# Redesigning a nanobody against the toxin RelE, one side chain at a time

The surface this nanobody covers is made of an exposed strand near the start of the target chain and the helices that follow it. The strand offers backbone hydrogen bonds, while the helices mix hydrophobic side chains with polar and charged ones. The target is the addiction module toxin RelE from the Patescibacteria group, and the nanobody meets it with its CDR2 and CDR3 loops.

Target sequence: MYRVQFTESASKDLKKLDRRYLKAVNKALDKLADFPTVGKPLKGELQGFWKLRFSRYRIIYQIIERKLLIIVFEVRHRKDVYR

Starting nanobody: QVQLQESGGGLVQAGGSLRLSCAASGNTDNINGMGWYRQAPGKERELVASIILGVIVNYADSVKGRFTISRDNAKNTVYLQMNSLKPEDTAVYYCAARSNGSVVDYRPTPDDYNYWGQGTQVTVSS

Co-folded model of the target and the binder:
Amino acid sequence: MYRVQFTESASKDLKKLDRRYLKAVNKALDKLADFPTVGKPLKGELQGFWKLRFSRYRIIYQIIERKLLIIVFEVRHRKDVYR
Amino acid sequence: QVQLQESGGGLVQAGGSLRLSCAASGNTDNINGMGWYRQAPGKERELVASIILGVIVNYADSVKGRFTISRDNAKNTVYLQMNSLKPEDTAVYYCAARSNGSVVDYRPTPDDYNYWGQGTQVTVSS
């Protein structure tokens, strides 16, 4: 339904992805293409962006509804810095 | 400039297997996606399988479970293992590659590919 595109930064993140998560990342991207709002909207200075978690990773993305387009900006290890 | 060389095509009986190879040479540093397409007589060229950024794999519904795409990163070579072949799989199989842009499509269309091989014939007899 939606086209999914990767920025240069997201492309670099994907090239570094641990091979053990290949199926998980493909599954997450398919889900995102079918259901863009499956993630959670971000707030504050990241308002307009969304996140979707899969395994130990997260995807940071934008939804451009008028173009039926998702732009993925980041695919990185989730870090829990809150204690 | 990138050159793509397919190999591994041929004649095989239904139920058989073939393994196609596509070696990329030339200025390959910018390649961020490779795939296999096929064209049967009287039909449009269609996706068989693609691998994008070394991690994103797509298959046509008609080949899922029977075909496997893989890539040897060190050799800039992509493979297509074709099992349980059917007469409907008869076509010229083309290797395609795309170079870097500022944006990479998750599921690129044929127009998104910059380089094409000459094609290799696969013929599956009943």
């Amino acid at each position: 339904m939606y086209r999914v595109q990767f920025t240069e930064s997201a492309s670099k993140d994907l090239k570094k992805l641990d091979r053990r998560y290949l199926k998980a990342v493909n599954k997450a991207l398919d889900k995102l293409a079918d259901f863009p709002t499956v993630g959670k909207p971000l707030k504050g200075e990241l308002q307009g962006f969304w996140k979707l978690r899969f395994s130990r990773y997260r995807i940071i993305y934008q939804i451009i509804e008028r173009k039926l387009l998702i732009i993925v900006f980041e695919v990185r290890h989730r870090k829990d810095v809150y204690r | 400039q990138v050159q793509l060389q397919e190999s591994g095509g041929g004649l095989v009986q239904a139920g058989g297997s073939l393994r196609l190879s596509c070696a990329a040479s030339g200025n390959t540093d910018n390649i961020n996606g490779m795939g296999w397409y096929r064209q049967a007589p009287g039909k449009e060229r269609e996706l068989v399988a693609s691998i994008i950024l070394g991690v994103i794999v797509n298959y046509a519904d008609s080949v899922k479970g029977r075909f496997t795409i893989s890539r040897d990163n060190a050799k800039n070579t992509v493979y297509l293992q074709m099992n349980s072949l059917k007469p409907e799989d008869t076509a010229v199989y083309y290797c395609a590659a795309r170079s870097n842009g500022s944006v990479v499509d998750y599921r690129p269309t044929p127009d998104d590919y910059n380089y094409w091989g000459q094609g290799t014939q696969v013929t599956v007899s009943s």

The structures here are computed rather than measured, and every effect on binding reflects how a prediction model judges the interface. Residues are numbered sequentially along each chain, without an antibody numbering scheme. Each variant makes one substitution in the best design so far and is compared with it.

## I56Y

What does tyrosine do in place of the binder's Ile56? Predicted binding is weaker. This CDR2 isoleucine rests against the target's Phe6 and Leu29, and with tyrosine the model cannot place the nanobody confidently. The ring may be too bulky for the space.

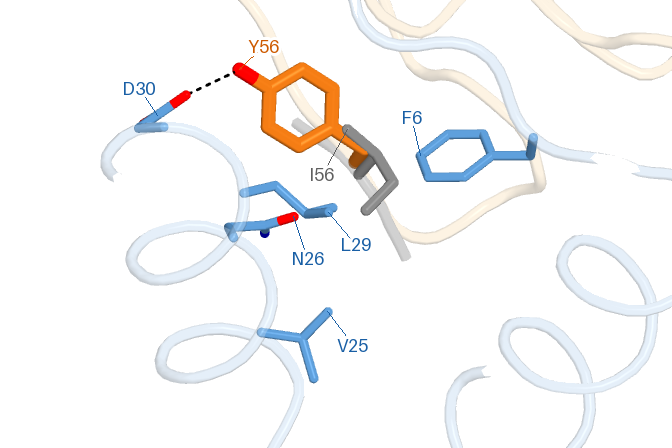
I56Y with the target's Phe6, Asn26 and Leu29, showing the old side chain in gray, the new one in orange and target residues in blue. These views use one predicted model apiece and draw its polar contacts as dashes; some don't hold up in repeat predictions, and the text doesn't count them.

## S102P

How does proline fare at CDR3 position 102? It scores about level with serine, which stays. The binder's Ser102 forms a backbone hydrogen bond with the target's Glu8, whereas proline only grazes Phe6 and Glu8. That bond appears to be dispensable.

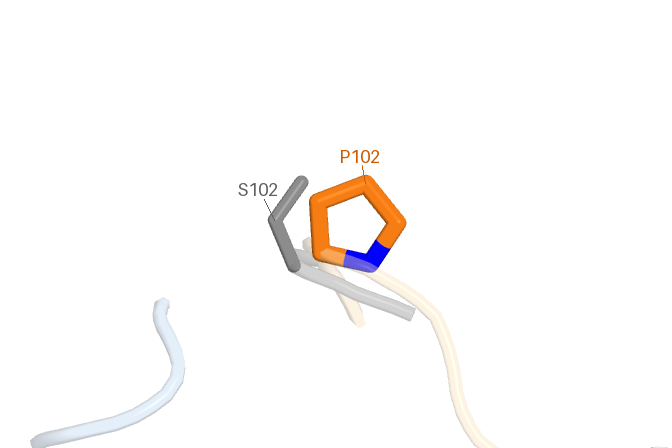
S102P, with no target residue near enough to be drawn.

## L53F

What follows when the binder's Leu53 becomes phenylalanine? The variant scores below the starting design. From CDR2, leucine nestles against the target's Phe6, Ser11, Leu14 and Lys15, while phenylalanine yields no reliable model of the complex. Both are hydrophobic, so size or shape is the likely problem.

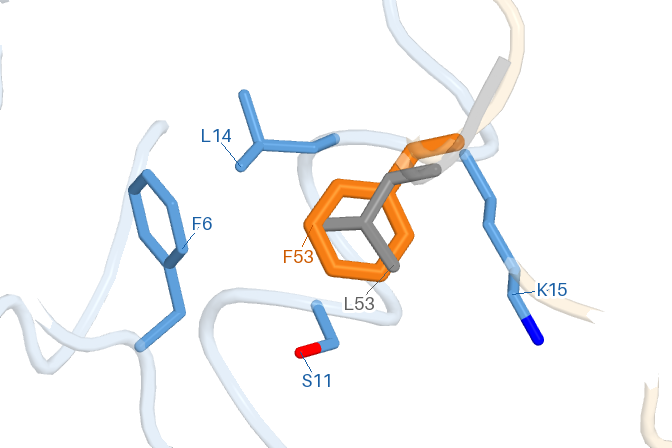
L53F with the target's Phe6, Ser11, Leu14 and Lys15.

## V104Y

And tyrosine for Val104 in CDR3? Predicted binding weakens. The binder's valine pairs its backbone with that of the target's Phe6 and leans on the same residue. With tyrosine the binding arrangement becomes uncertain, perhaps because a ring crowds the paired backbones.

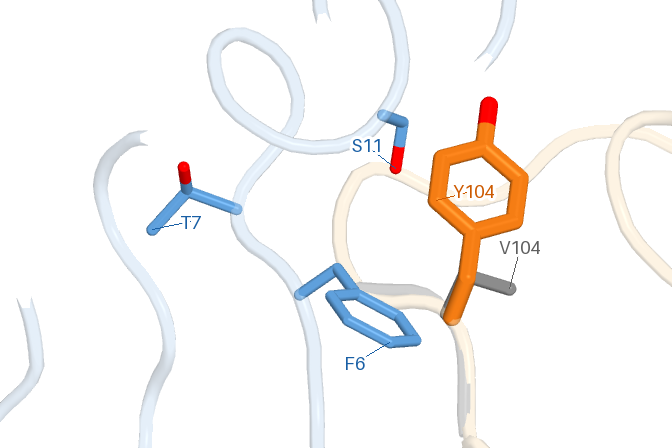
V104Y with the target's Phe6, Thr7 and Ser11.

## V55L

What does leucine bring to CDR2 position 55? Predicted binding is stronger, and V55L is carried forward. The binder's valine touches the target's Leu14 and Leu22 and makes a backbone hydrogen bond to Asn26. Leucine trades these for contact with Lys15, and the binder's Ile56 leaves the target's Leu29. The longer side chain may suit the hydrocarbon stem of that lysine, though the contacts alone do not explain the gain.

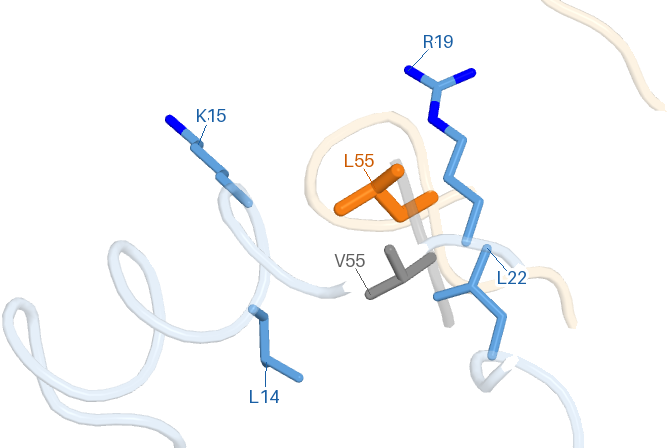
V55L with the target's Leu14, Lys15, Arg19 and Leu22.

## L53Y

How does tyrosine compare with the binder's Leu53? It scores far below. Leucine now lies against the target's Ser11, Leu14 and Lys15, and replacing it again leaves no trustworthy placement. As with phenylalanine, the ring probably fits poorly, and burying a hydroxyl could add to the cost.

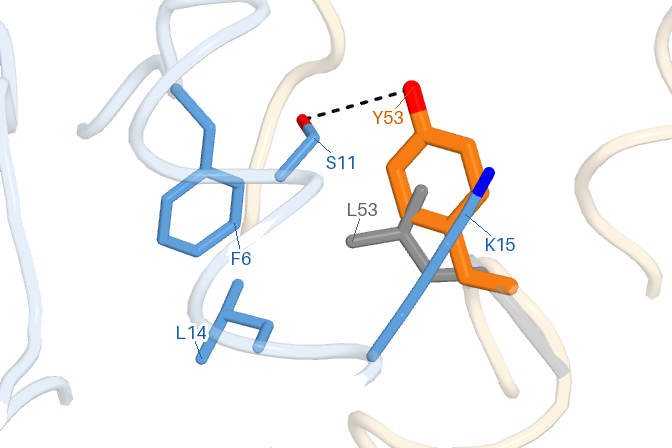
L53Y with the target's Phe6, Ser11, Leu14 and Lys15.

## D105E

What happens when Asp105 in CDR3 grows into glutamate? The variant scores above the best design so far, so D105E stays. Both acids form a salt bridge with the target's Arg3 and a hydrogen bond with Gln5, but glutamate also lies against Gln5. Its extra methylene may allow a more comfortable reach. In CDR2, Ile56 gains contact with the target's Leu14, and Val57 recovers a backbone hydrogen bond to the target's Asn26.

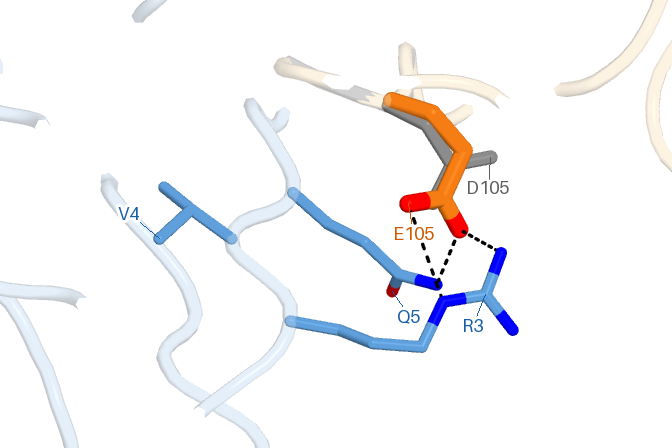
D105E with the target's Arg3, Val4 and Gln5.

## D112K

What comes of reversing the charge at CDR3 position 112? Predicted binding is much weaker. The binder's Asp112 forms a salt bridge with the target's Arg3, while lysine finds no stable partner. The binder's Glu105 also loses its hydrogen bond to the target's Gln5. A positive charge here may disturb the way the acidic residues meet Arg3.

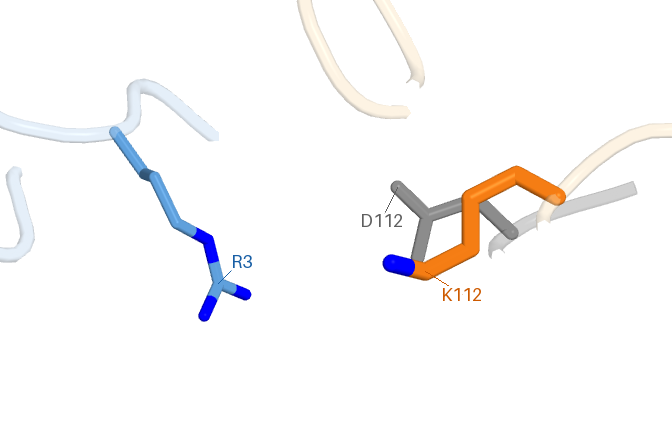
D112K with the target's Arg3.

## D112W

And tryptophan in place of the binder's Asp112? Predicted binding is essentially unchanged, and aspartate remains. The salt bridge to the target's Arg3 disappears with nothing lasting in its place, and the recently gained contacts of the binder's Ile56 and Val57 go too. Losing the bridge therefore seems insufficient to explain the lysine result, which points toward lysine's own charge.

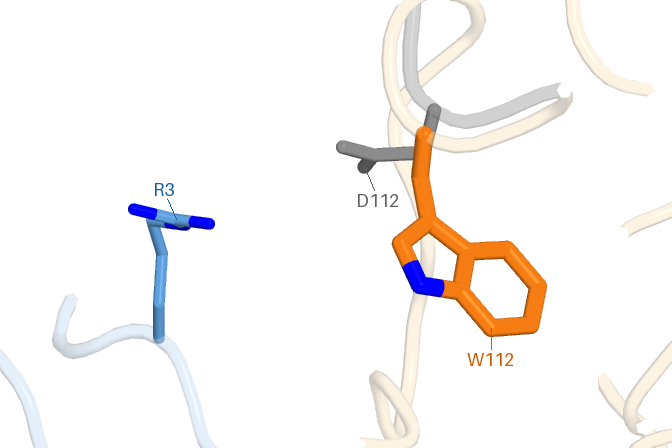
D112W with the target's Arg3.

## L55I

How does isoleucine compare with its isomer at binder position 55? It scores below leucine. Leu55 at this stage touches the target's Lys15 and Leu22, whereas isoleucine touches Leu14 and Leu22, as valine did. The binder's Asp112 also loses its bridge to the target's Arg3. Isoleucine and valine both branch next to the backbone, so leucine's later branch may be what suits this spot.

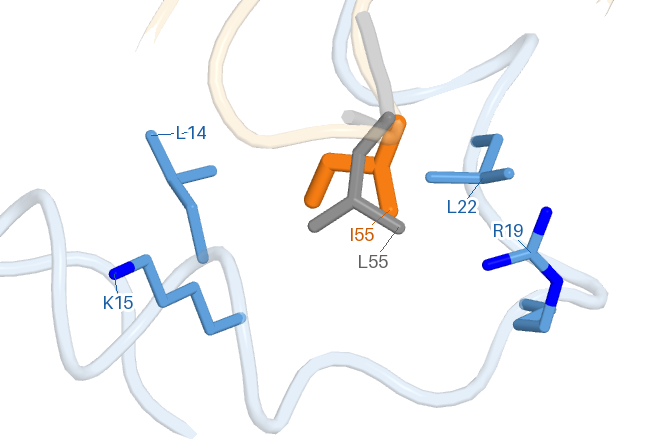
L55I with the target's Leu14, Lys15, Arg19 and Leu22.

## R107N

What if Arg107 in CDR3 becomes asparagine? The two score about the same, and arginine is retained. Its salt bridge with the target's Asp30 gives way to hydrogen bonds with the backbone of Tyr2 and Val4, plus contact with Arg3. The binder's Leu53 also regains the target's Phe6. The new contacts plausibly offset the lost one.

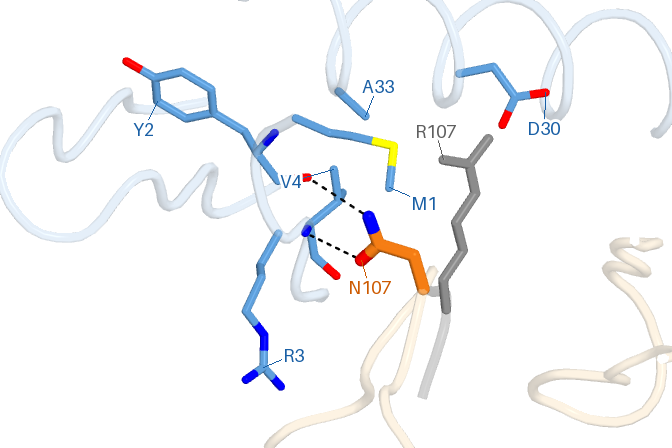
R107N with the target's Tyr2, Arg3, Val4 and Asp30.

## L53A

What does alanine do at binder position 53? Predicted binding falls sharply. Leucine sits against the target's Ser11 and Leu14, but alanine only brushes Leu14 and Lys15. Nearby, the binder's Leu55 shifts from the target's Lys15 to Leu17, and Val57 loses its bond to the target's Asn26. Alanine seems to leave a gap where the rings were too large.

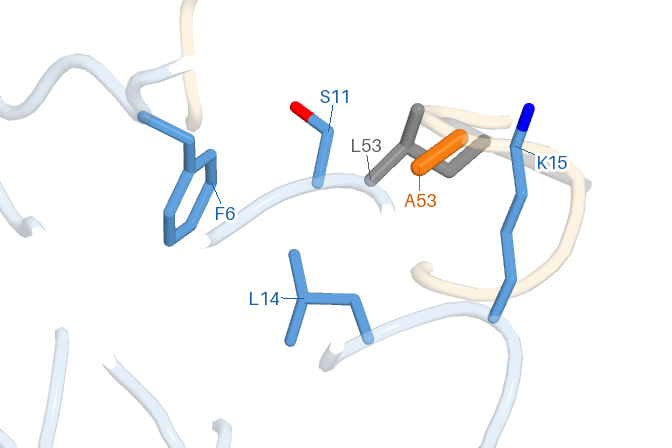
L53A with the target's Phe6, Ser11, Leu14 and Lys15.

## Y106A

How does alanine fare in place of Tyr106 in CDR3? The variant scores far below the best design so far. The binder's tyrosine pairs its backbone with the target's Val4, touches Val4, Phe6 and Leu29, and hydrogen-bonds to Asp30 and the backbone of Asn26. Alanine keeps the Val4 and Phe6 contacts but cannot reach the helix. CDR2 contacts rearrange, and the binder's Asp112 loses its salt bridge. The ring and hydroxyl likely matter because they tie the target's strand and helix into one binding site.

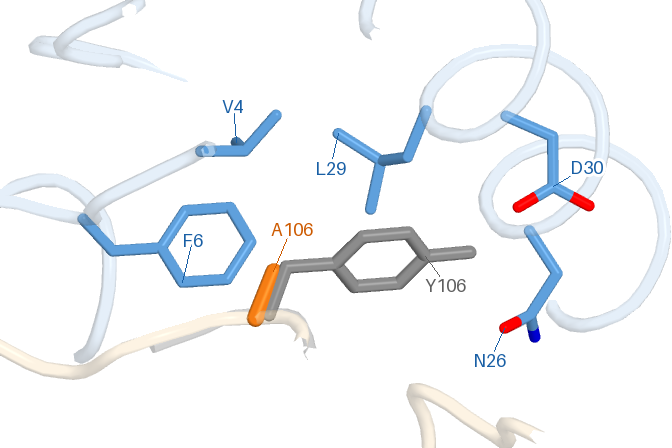
Y106A with the target's Val4, Phe6, Asn26, Leu29 and Asp30.

## I56L

What does leucine do in place of the binder's Ile56? Predicted binding strengthens, and I56L is carried forward. Leucine keeps isoleucine's contacts with the target's Phe6 and Leu14 and adds Asn26, to which the binder's Tyr106 gains a further hydrogen bond. Moving the branch point may improve the fit without the bulk of tyrosine.

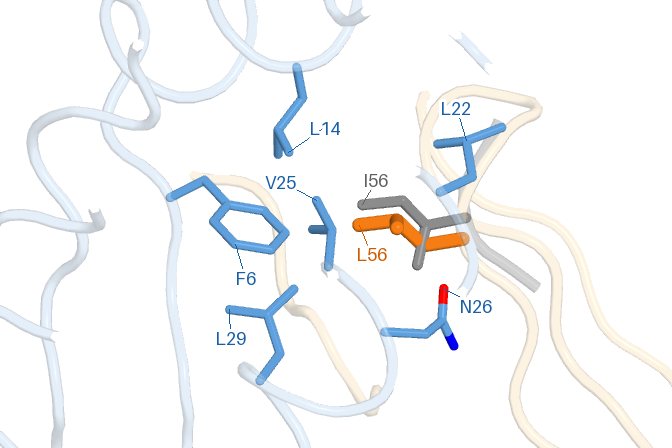
I56L with the target's Phe6, Leu14, Asn26 and Leu29.

## T109R

What happens with arginine at CDR3 position 109? It scores above threonine, and T109R joins the design. The binder's Thr109 has no lasting target contact, while arginine lies against the target's Arg3 despite their like charges. Meanwhile, the binder's Leu56 loses touch with the target's Leu14 and Asn26. Arginines can stack, and the binder's nearby acids may soften the repulsion, but the contacts give no clear explanation.

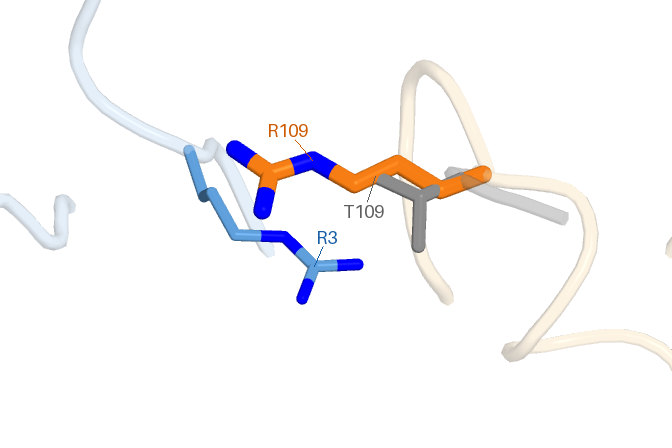
T109R with the target's Arg3.

## V103I

How does isoleucine compare with Val103 in CDR3? Predicted binding hardly moves, so valine stays. Either side chain rests on the target's Gln5, and the extra carbon finds no new partner.

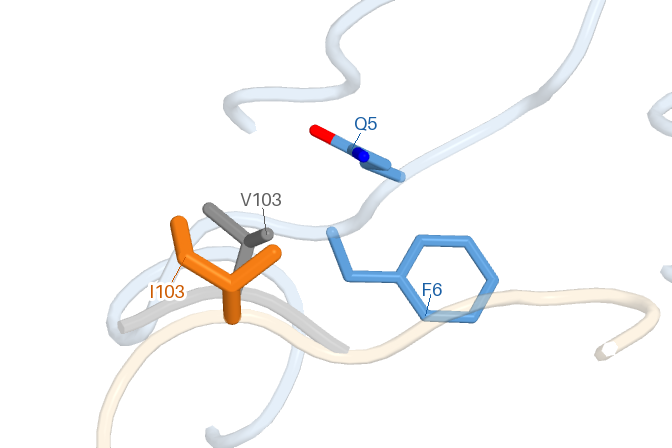
V103I with the target's Gln5 and Phe6.

## V104H

What does histidine do at binder position 104? Predicted binding is far weaker. Histidine preserves valine's backbone pairing and contact with the target's Phe6, and even adds a hydrogen bond to Ser11, though the binder's Tyr106 loses one to the target's Asn26. Together with the tyrosine variant, this suggests that a polar ring fits worse here than a compact hydrophobic group.

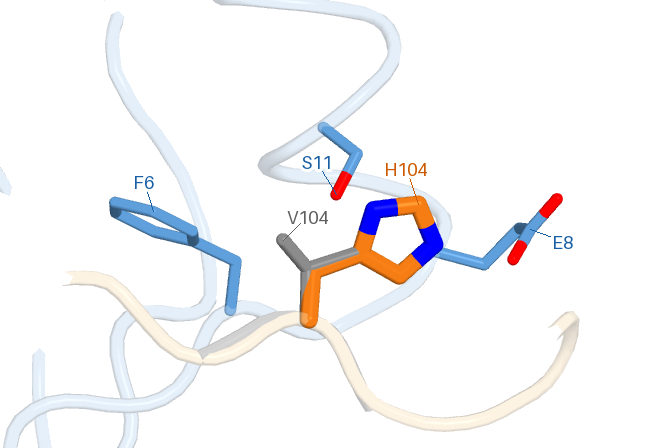
V104H with the target's Phe6, Glu8 and Ser11.

## The resulting design

The best design overall carries V55L, I56L, D105E and T109R. It scores far above the starting nanobody, and its interface is predicted with confidence.

Final sequence: QVQLQESGGGLVQAGGSLRLSCAASGNTDNINGMGWYRQAPGKERELVASIILGLLVNYADSVKGRFTISRDNAKNTVYLQMNSLKPEDTAVYYCAARSNGSVVEYRPRPDDYNYWGQGTQVTVSS

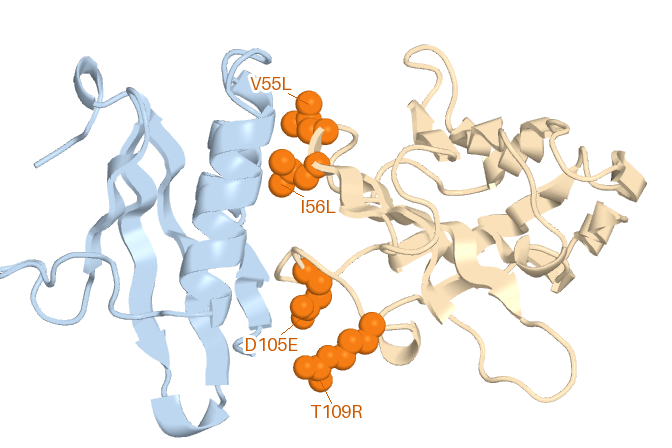
The final complex, with the target in pale blue, the binder in pale orange and the side chains that differ from the start as orange spheres.

## What this target wants from a binder

The predictions favor a CDR3 that pairs with the target's exposed strand. On the binder, that means a compact valine at 104 against the target's Phe6, glutamate at 105 reaching Arg3 and Gln5, and tyrosine at 106 spanning from Val4 and Phe6 to Asn26, Leu29 and Asp30.

In CDR2, they favor leucine at 53, 55 and 56. In the final model, Leu53 covers the target's Phe6, Ser11 and Leu14, Leu55 meets Lys15, Arg19 and Leu22, and Leu56 rests on Phe6. Shape appears to count as much as hydrophobicity, since isoleucine scores below leucine at both 55 and 56.

Near the target's Arg3, the effect of charge depends on position: arginine is favored at binder position 109, while lysine is strongly disfavored at 112. Binder positions 102, 103 and 107 each tolerate the one alternative tried, and 112 tolerates tryptophan. The other changes to avoid, by these predictions, are aromatic rings at 53 and 104, tyrosine at 56, and trimming Leu53 or Tyr106 to alanine.